# Designing a minibinder for trafficking protein particle complex subunit 3

The target, from Dictyostelium discoideum: MSKKYDKLGNDVFNKVEKINSELFTLTYGALVTQLIKDYEDIEQVNIKLEQMGYNIGIRLIEEFLAKSGIGRCSDFIETAEVIAKVGFKMFLGVNAHVGDWDANRKEFHLTIEDNPLIDFVELPDQYKHKLYYSNILCGVMRGALEMVQMKVKCTFVKCTLSDDSTSEIKVVLEEVLSDMIPVGYD

The starting binder, 64 residues long: MEEEKRKLRELIARLLDDGDEAAVDEIIELAKESAREFPDQKQVSAVLLYNFAFDAYEYLKKVR

Computed backbone of the complex, before any changes:
């Protein structure tokens, strides 16, 4: 486990402008509620959250690199530790943990401690295992990583709002993109 | 913090019901002030909320 990224995450979090976490959570919850009202199919809510996250991730990556001082990661293993210890800490003030690597080092799981997006939230039974309330996080990682030449797919596989013991995101590296790909339309 | 939540609900309504772009900055400033007034409560980075609120505004522009 890289202790240098633990320290960097703490240092970067100390440098960023802070807001009250509950007001953040309430604002996010209001959007999720609006999406549920706008879409009859709950899977469309998951898709829209991920799409919004993607656009956010594209915008956040430059600030992340600037504030953290991290250069381009050498491989996907280092990338995973940076996401877990620097990325989650910088933006959400929490740690995530990397685990469950596949044999080819193309897939890992992030276990998220104390996710602030779901503080004070109870999910009605009808949405459990259907609505991924924090799916915006999957989008943010996809957008940010694509900007650093890593095309990934991120999906929640466990969620404490759905009565699982942990919240976990599976991250799969699909492609390493060619150099200097311009930001473009999908 | 009941007053701050009341103010937040009003700002969120302006953002989501009226599509008022100015509400984005007002939500952020309210959340920053609340972090200073209640420093023992949990805090997160402001930049994520800023981008989130802006994208909520952009979403509403497209569907309306």
């Amino acid at each position: 486990m890289s202790k240098k990224y633990d320290k960097l995450g703490n240092d970067v979090f100390n440098k960023v402008e802070k807001i009250n976490s509950e007001l953040f959570t309430l604002t996010y919850g209001a959007l999720v509620t609006q999406l549920i009202k706008d879409y009859e199919d709950i899977e469309q809510v998951n898709i829209k959250l991920e799409q919004m996250g993607y656009n956010i991730g594209i915008r956040l990556i430059e600030e992340f690199l600037a504030k953290s001082g991290i250069g381009r990661c050498s491989d996907f293993i280092e990338t995973a530790e940076v996401i877990a210890k620097v990325g989650f800490k910088m933006f959400l003030g929490v740690n995530a943990h990397v685990g469950d690597w596949d044999a080819n080092r193309k897939e890992f799981h992030l276990t998220i401690e104390d996710n602030p997006l779901i503080d004070f939230v109870e999910l009605p039974d009808q949405y459990k295992h259907k609505l991924y309330y924090s799916n915006i996080l999957c989008g943010v990682m996809r957008g940010a990583l694509e900007m650093v030449q890593m095309k990934v797919k991120c999906t929640f596989v466990k969620c404490t709002l759905s009565d699982d013991s942990t919240s976990e995101i599976k991250v799969v590296l699909e492609e390493v993109l060619s150099d200097m790909i311009p930001v473009g339309y999908d | 913090m009941e007053e701050e939540k009341r103010k937040l609900r009003e700002l969120i309504a302006r953002l989501l019901d009226d599509g008022d772009e100015a509400a984005v900055d007002e939500i952020i400033e309210l959340a920053k002030e609340s972090a200073r007034e209640f420093p023992d409560q949990k805090q997160v980075s402001a930049v994520l909320l800023y981008n989130f609120a802006f994208d909520a505004y952009e979403y509403l522009k497209k569907v309306r």

The site combines an exposed strand, target Lys18 to Asn20, with a largely hydrophobic helical surface that includes target Leu23, Phe24, Tyr28, Ile56 and Phe91. The binder meets it with three helices and a short strand. All structures and binding outcomes here are computed predictions, and none comes from an experiment. Each mutant changes binder residues in the incumbent, the best design so far, and is compared with it.

## The helical faces and their edges

Q: What follows from Ile12→Leu and Val47→Glu?

A: Predicted binding is about the same, so the incumbent stays. Binder Leu12 still rests on target Thr27 and Ala30, while Glu47 inherits valine's contacts with target Leu60, Glu63 and Phe91.

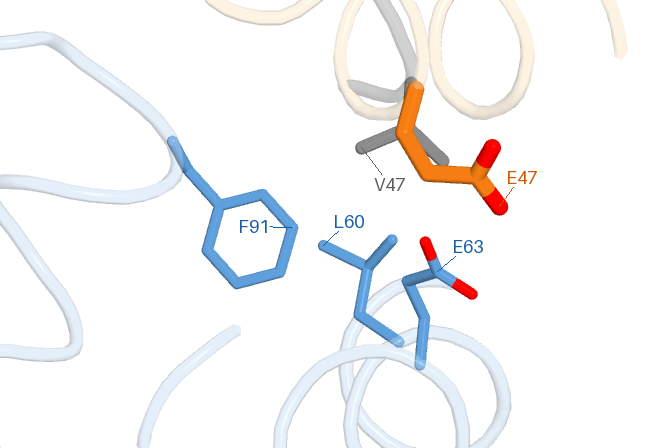
Val47→Glu, with the old side chain gray, the new one orange, and target Leu60, Glu63 and Phe91 blue. Only one of the repeated predictions is pictured each time, with dashes for its possible hydrogen bonds; the description keeps to bonds found in a majority of the models.

Q: How do Lys5→Met and Ile12→Ser fare?

A: This mutant is expected to be a far weaker binder and is dropped. Methionine stays against target Glu22 and Leu26 but loses the salt bridge to Glu22. Small, polar serine no longer reaches target Thr27 and Ala30, probably sacrificing useful hydrophobic packing.

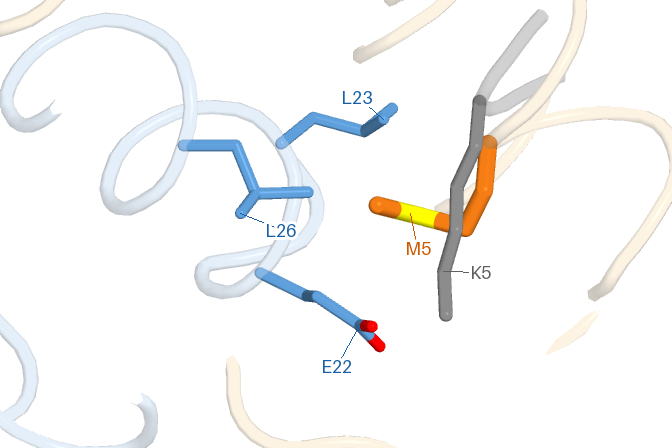
Lys5→Met beside target Glu22, Leu23 and Leu26.

Q: What about Ala35→Tyr with Asn51→Trp?

A: The pair is predicted to diminish binding and is set aside. Tyrosine adds contact with target Lys18, but tryptophan loses asparagine's hydrogen bond to target Arg59. Binder Ala31 also loses its backbone bond to target Asn20, suggesting that added bulk displaces the binder's second helix.

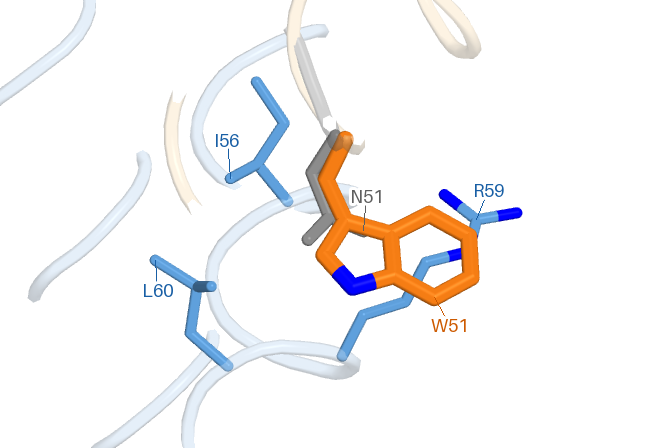
Asn51→Trp beside target Ile56, Arg59 and Leu60.

Q: What happens when Val47→Glu accompanies Leu60→Ile?

A: These changes are expected to enhance affinity, and the mutant becomes the incumbent. Binder Ile60 grazes target Gln34, where leucine had no steady partner. Binder Glu47 keeps the old packing but sits near the like charge of target Glu63. The contacts do not readily explain the gain.

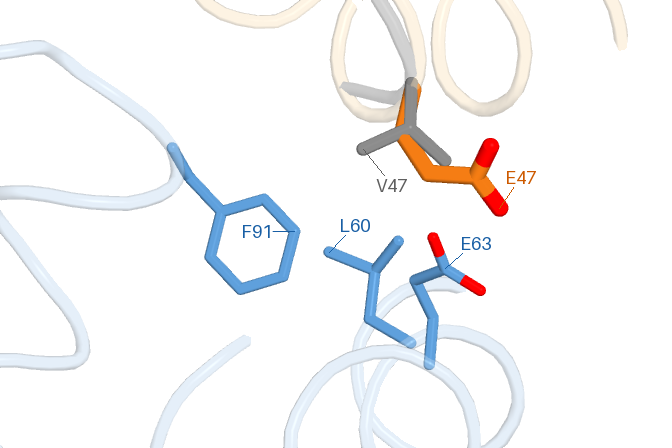
Val47→Glu beside target Leu60, Glu63 and Phe91.

Q: How do Leu16→His and Ser34→Tyr compare?

A: The mutant is far less likely to bind, by the model, and is discarded. Histidine puts a more polar group against target Ala30 and Leu31, while tyrosine keeps contact with target Asn20 and extends to Leu23. A polarity mismatch or crowding could be responsible.

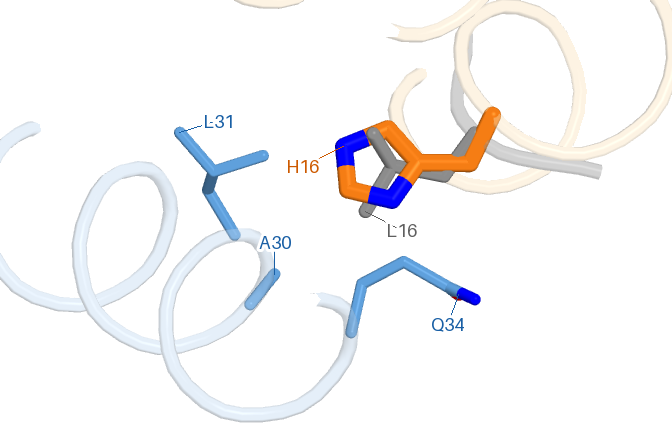
Leu16→His beside target Ala30, Leu31 and Gln34.

Q: What do Met1→Tyr and Lys5→Pro do?

A: They are expected to reduce affinity, so neither is kept. Both positions let go of the target, giving up packing on its Glu22, Leu23 and Leu26 along with the salt bridge. Proline lacks a backbone amide hydrogen and may also disturb the binder's first helix.

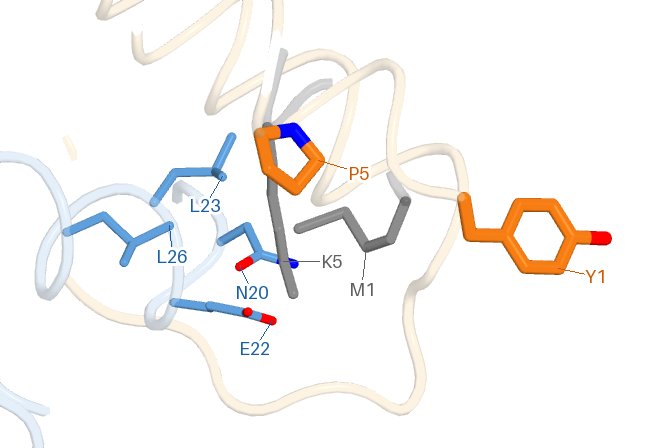
Lys5→Pro and Met1→Tyr near target Asn20, Glu22, Leu23 and Leu26.

## Around the target's strand

Q: What is the effect of Ala46→Tyr and Leu49→Tyr?

A: Expected affinity hardly moves, and the incumbent stands. Binder Tyr46 preserves the backbone bond to target Glu17, and binder Tyr49 adds hydrogen bonds to target Thr27 and the Leu23 backbone. Binder Val44 loses packing on target Ile19 and Pro116, which may offset those additions.

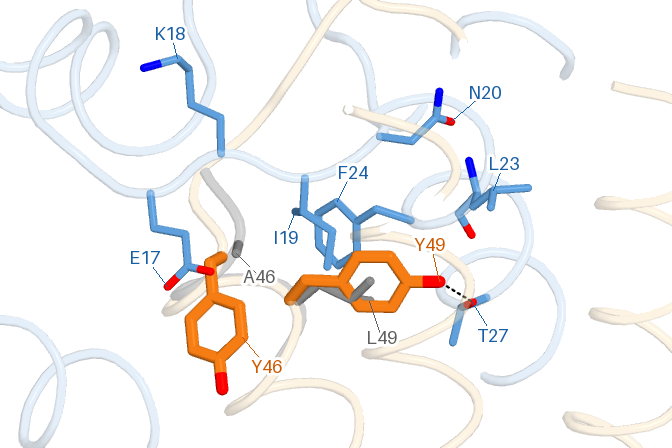
Leu49→Tyr and Ala46→Tyr near target Glu17, Ile19, Leu23, Phe24 and Thr27.

Q: How does a mutant with Met1→Leu and Gln43→Trp do?

A: It is expected to be a much weaker binder and is dropped. Leucine only brushes target Leu23 and its neighbours. Tryptophan spreads from target Lys18 onto Ile19 and Asn20, while binder Ala31 and Ser34 lose their hold on target Asn20. The large ring may compete with the second helix for space.

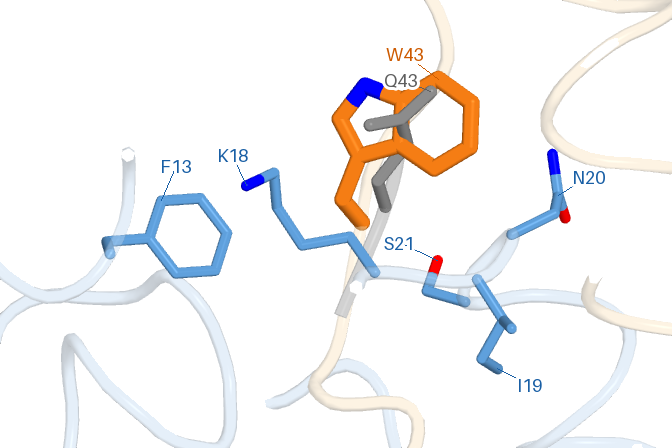
Gln43→Trp near target Phe13, Lys18, Ile19, Asn20 and Ser21.

## The charged borders

Q: What comes of Phe54→Tyr and Asp55→Glu?

A: They are predicted to boost binding slightly, and both join the incumbent. Binder Glu55 keeps the salt bridge to target Arg59 and adds a hydrogen bond to target Asn55, plausibly through its longer reach. Binder Tyr54 lightly touches target Arg59. Either change could contribute.

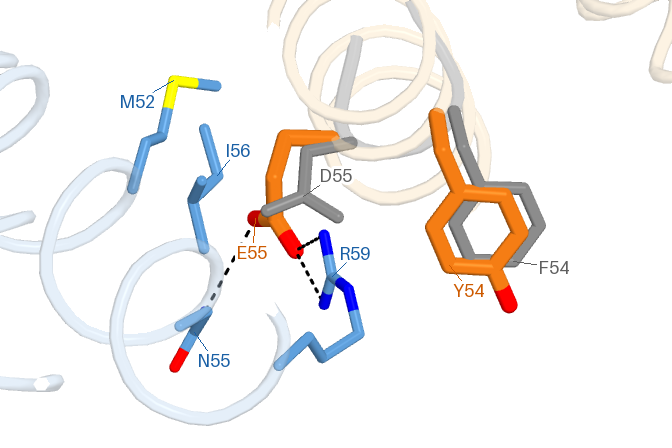
Asp55→Glu and Phe54→Tyr near target Met52, Asn55, Ile56 and Arg59.

Q: What about Ser45→Tyr with Glu55→Leu?

A: By the model, this mutant is less likely to bind, and the incumbent remains. Tyrosine gains packing on target Val16 and Met90 and a hydrogen bond to target Glu63. Leucine, however, cannot maintain the polar bonds to target Asn55 and Arg59, a loss that may outweigh those gains.

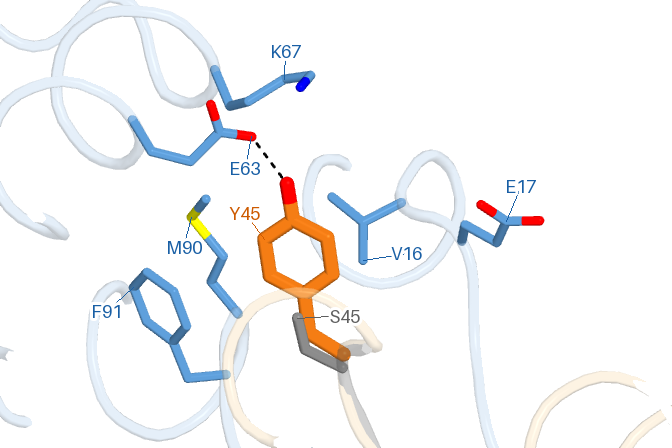
Ser45→Tyr near target Val16, Glu63, Met90 and Phe91.

Q: How do Glu47→Ser and Tyr54→Glu fare?

A: Predicted binding is essentially level, so neither is adopted. Serine exchanges packing on target Leu60 and Phe91 for a hydrogen bond to target Glu63, perhaps an even trade. Binder Glu54 gives up only a glancing contact with target Arg59.

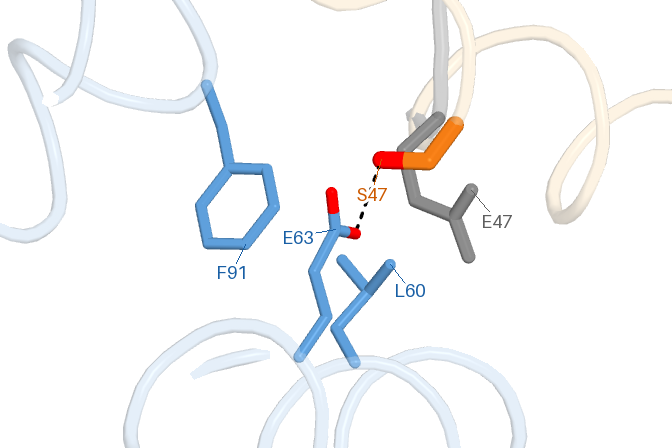
Glu47→Ser beside target Leu60, Glu63 and Phe91.

Q: What follows from Lys5→Ile and Lys42→Arg?

A: The mutant is expected to bind about as well as the incumbent, which stays. Isoleucine retains target Leu26 but loses Glu22. Arginine keeps the salt bridge to target Asp119 and adds one to Asp114. The effects may cancel, or both may be small.

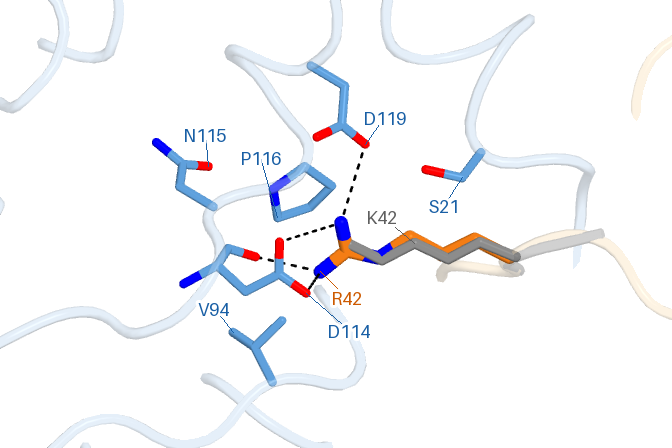
Lys42→Arg near target Ser21, Asp114, Pro116 and Asp119.

## The hydrophobic centre and its surroundings

Q: What do Ile12→Leu and Phe52→Ile do together?

A: The mutant is expected to be a slightly stronger binder and becomes the incumbent. Leucine preserves packing on target Thr27 and Ala30. Isoleucine holds target Phe24 and Tyr28 but loses the ring's contacts with target Ile56, Leu117 and Ile136, so the contacts leave the improvement unexplained.

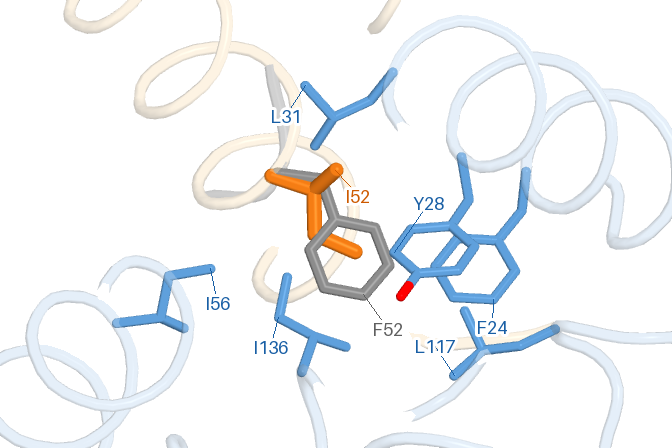
Phe52→Ile near target Phe24, Tyr28, Ile56, Leu117 and Ile136.

Q: What is the effect of Lys5→Leu and Val44→Phe?

A: The changes are predicted to diminish binding and are not kept. Leucine loses the salt bridge to target Glu22 and contact with Leu26. Phenylalanine keeps the backbone bond to target Ile19 but no longer packs against it, perhaps fitting less neatly than compact valine.

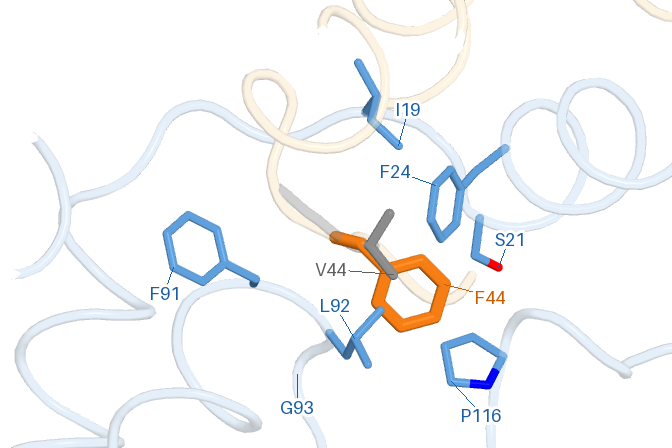
Val44→Phe near target Ile19, Ser21, Phe24, Leu92 and Pro116.

Q: How do Ala13→Gly and Lys61→Arg compare?

A: The model finds binding about equally likely, leaving the incumbent in place. Neither position has a steady target contact before or after, which probably explains the tolerance.

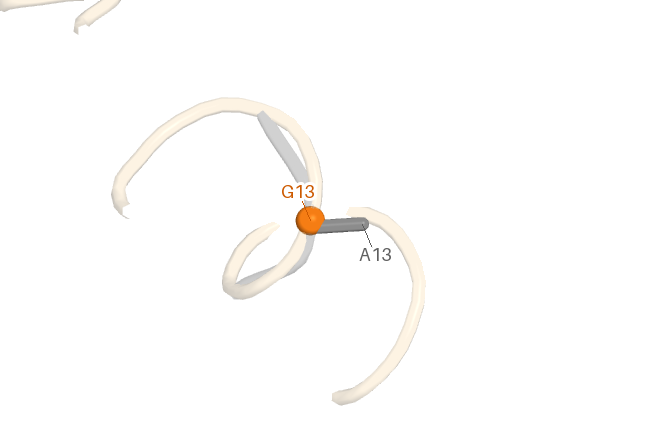
Ala13→Gly, with no target residue close enough to draw.

Q: What comes of Ile28→Val and Leu49→Gln?

A: Affinity is expected to stay similar, and neither change is carried forward. Valine skims target Ile19, as isoleucine did. Glutamine preserves packing on target Ile19, Phe24 and Thr27, and its hydrogen bond to Thr27 may compensate for placing a polar group there.

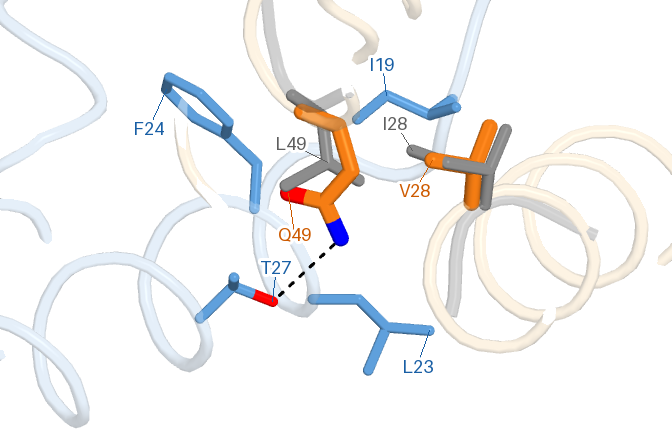
Leu49→Gln and Ile28→Val near target Ile19, Leu23, Phe24 and Thr27.

Q: What happens with Leu8→Ala and Gln41→Ala?

A: Little difference in binding is predicted, and the incumbent holds. Binder Ala8 loses target Leu26 and scarcely reaches Leu23, while binder Ala41 loses the hydrogen bond to target Asn20. Binder Lys5's salt bridge also disappears, suggesting that these interactions are dispensable here.

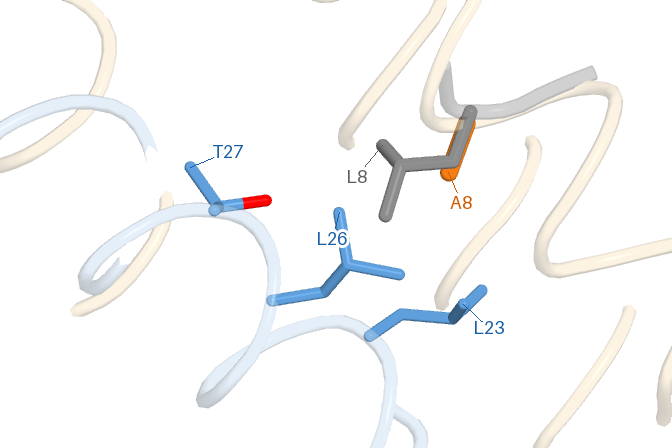
Leu8→Ala near target Leu23, Leu26 and Thr27.

## What this target wants from a binder

The best design overall: MEEEKRKLRELLARLLDDGDEAAVDEIIELAKESAREFPDQKQVSAELLYNIAYEAYEYIKKVR

It carries Ile12→Leu, Val47→Glu, Phe52→Ile, Phe54→Tyr, Asp55→Glu and Leu60→Ile. Its interface is confidently modelled, and it is expected to be a far stronger binder than the starting design.

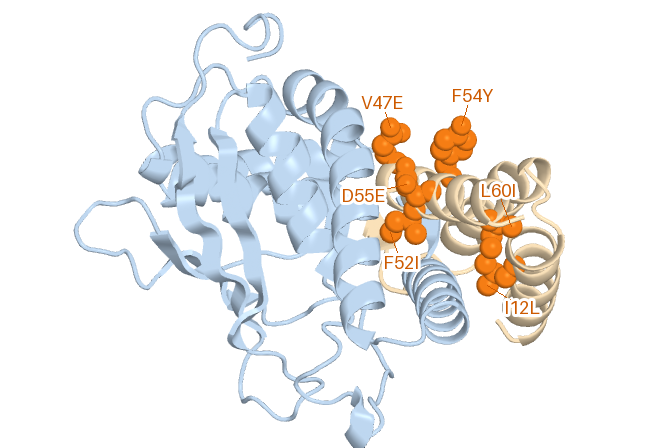
The final complex, with the target pale blue, the binder pale orange, and side chains that differ from the start as orange spheres.

The predictions favor a binder anchored by backbone hydrogen bonds, from its Ala31, Lys42, Val44, Ser45 and Ala46 to target Asn20, Ser21, Ile19, Phe91 and Glu17, respectively. Around these, they favor aliphatic side chains at binder positions 12, 16, 44 and 52, a positive charge at 42 facing the target's aspartates, and glutamate at 55 reaching target Asn55 and Arg59. Binder Glu47 and Ile60 are favored as a pair, while position 49 accepts leucine, tyrosine or glutamine.

They disfavor large aromatics at binder positions 34, 35, 43 and 44 beside the target's strand, as well as mutants bearing Pro5, Ser12, His16, Trp51 or Leu55. Because the changes come in pairs, each single-position preference remains an inference. Added contacts alone do not reliably improve predicted binding, especially when they come at the cost of a backbone bond.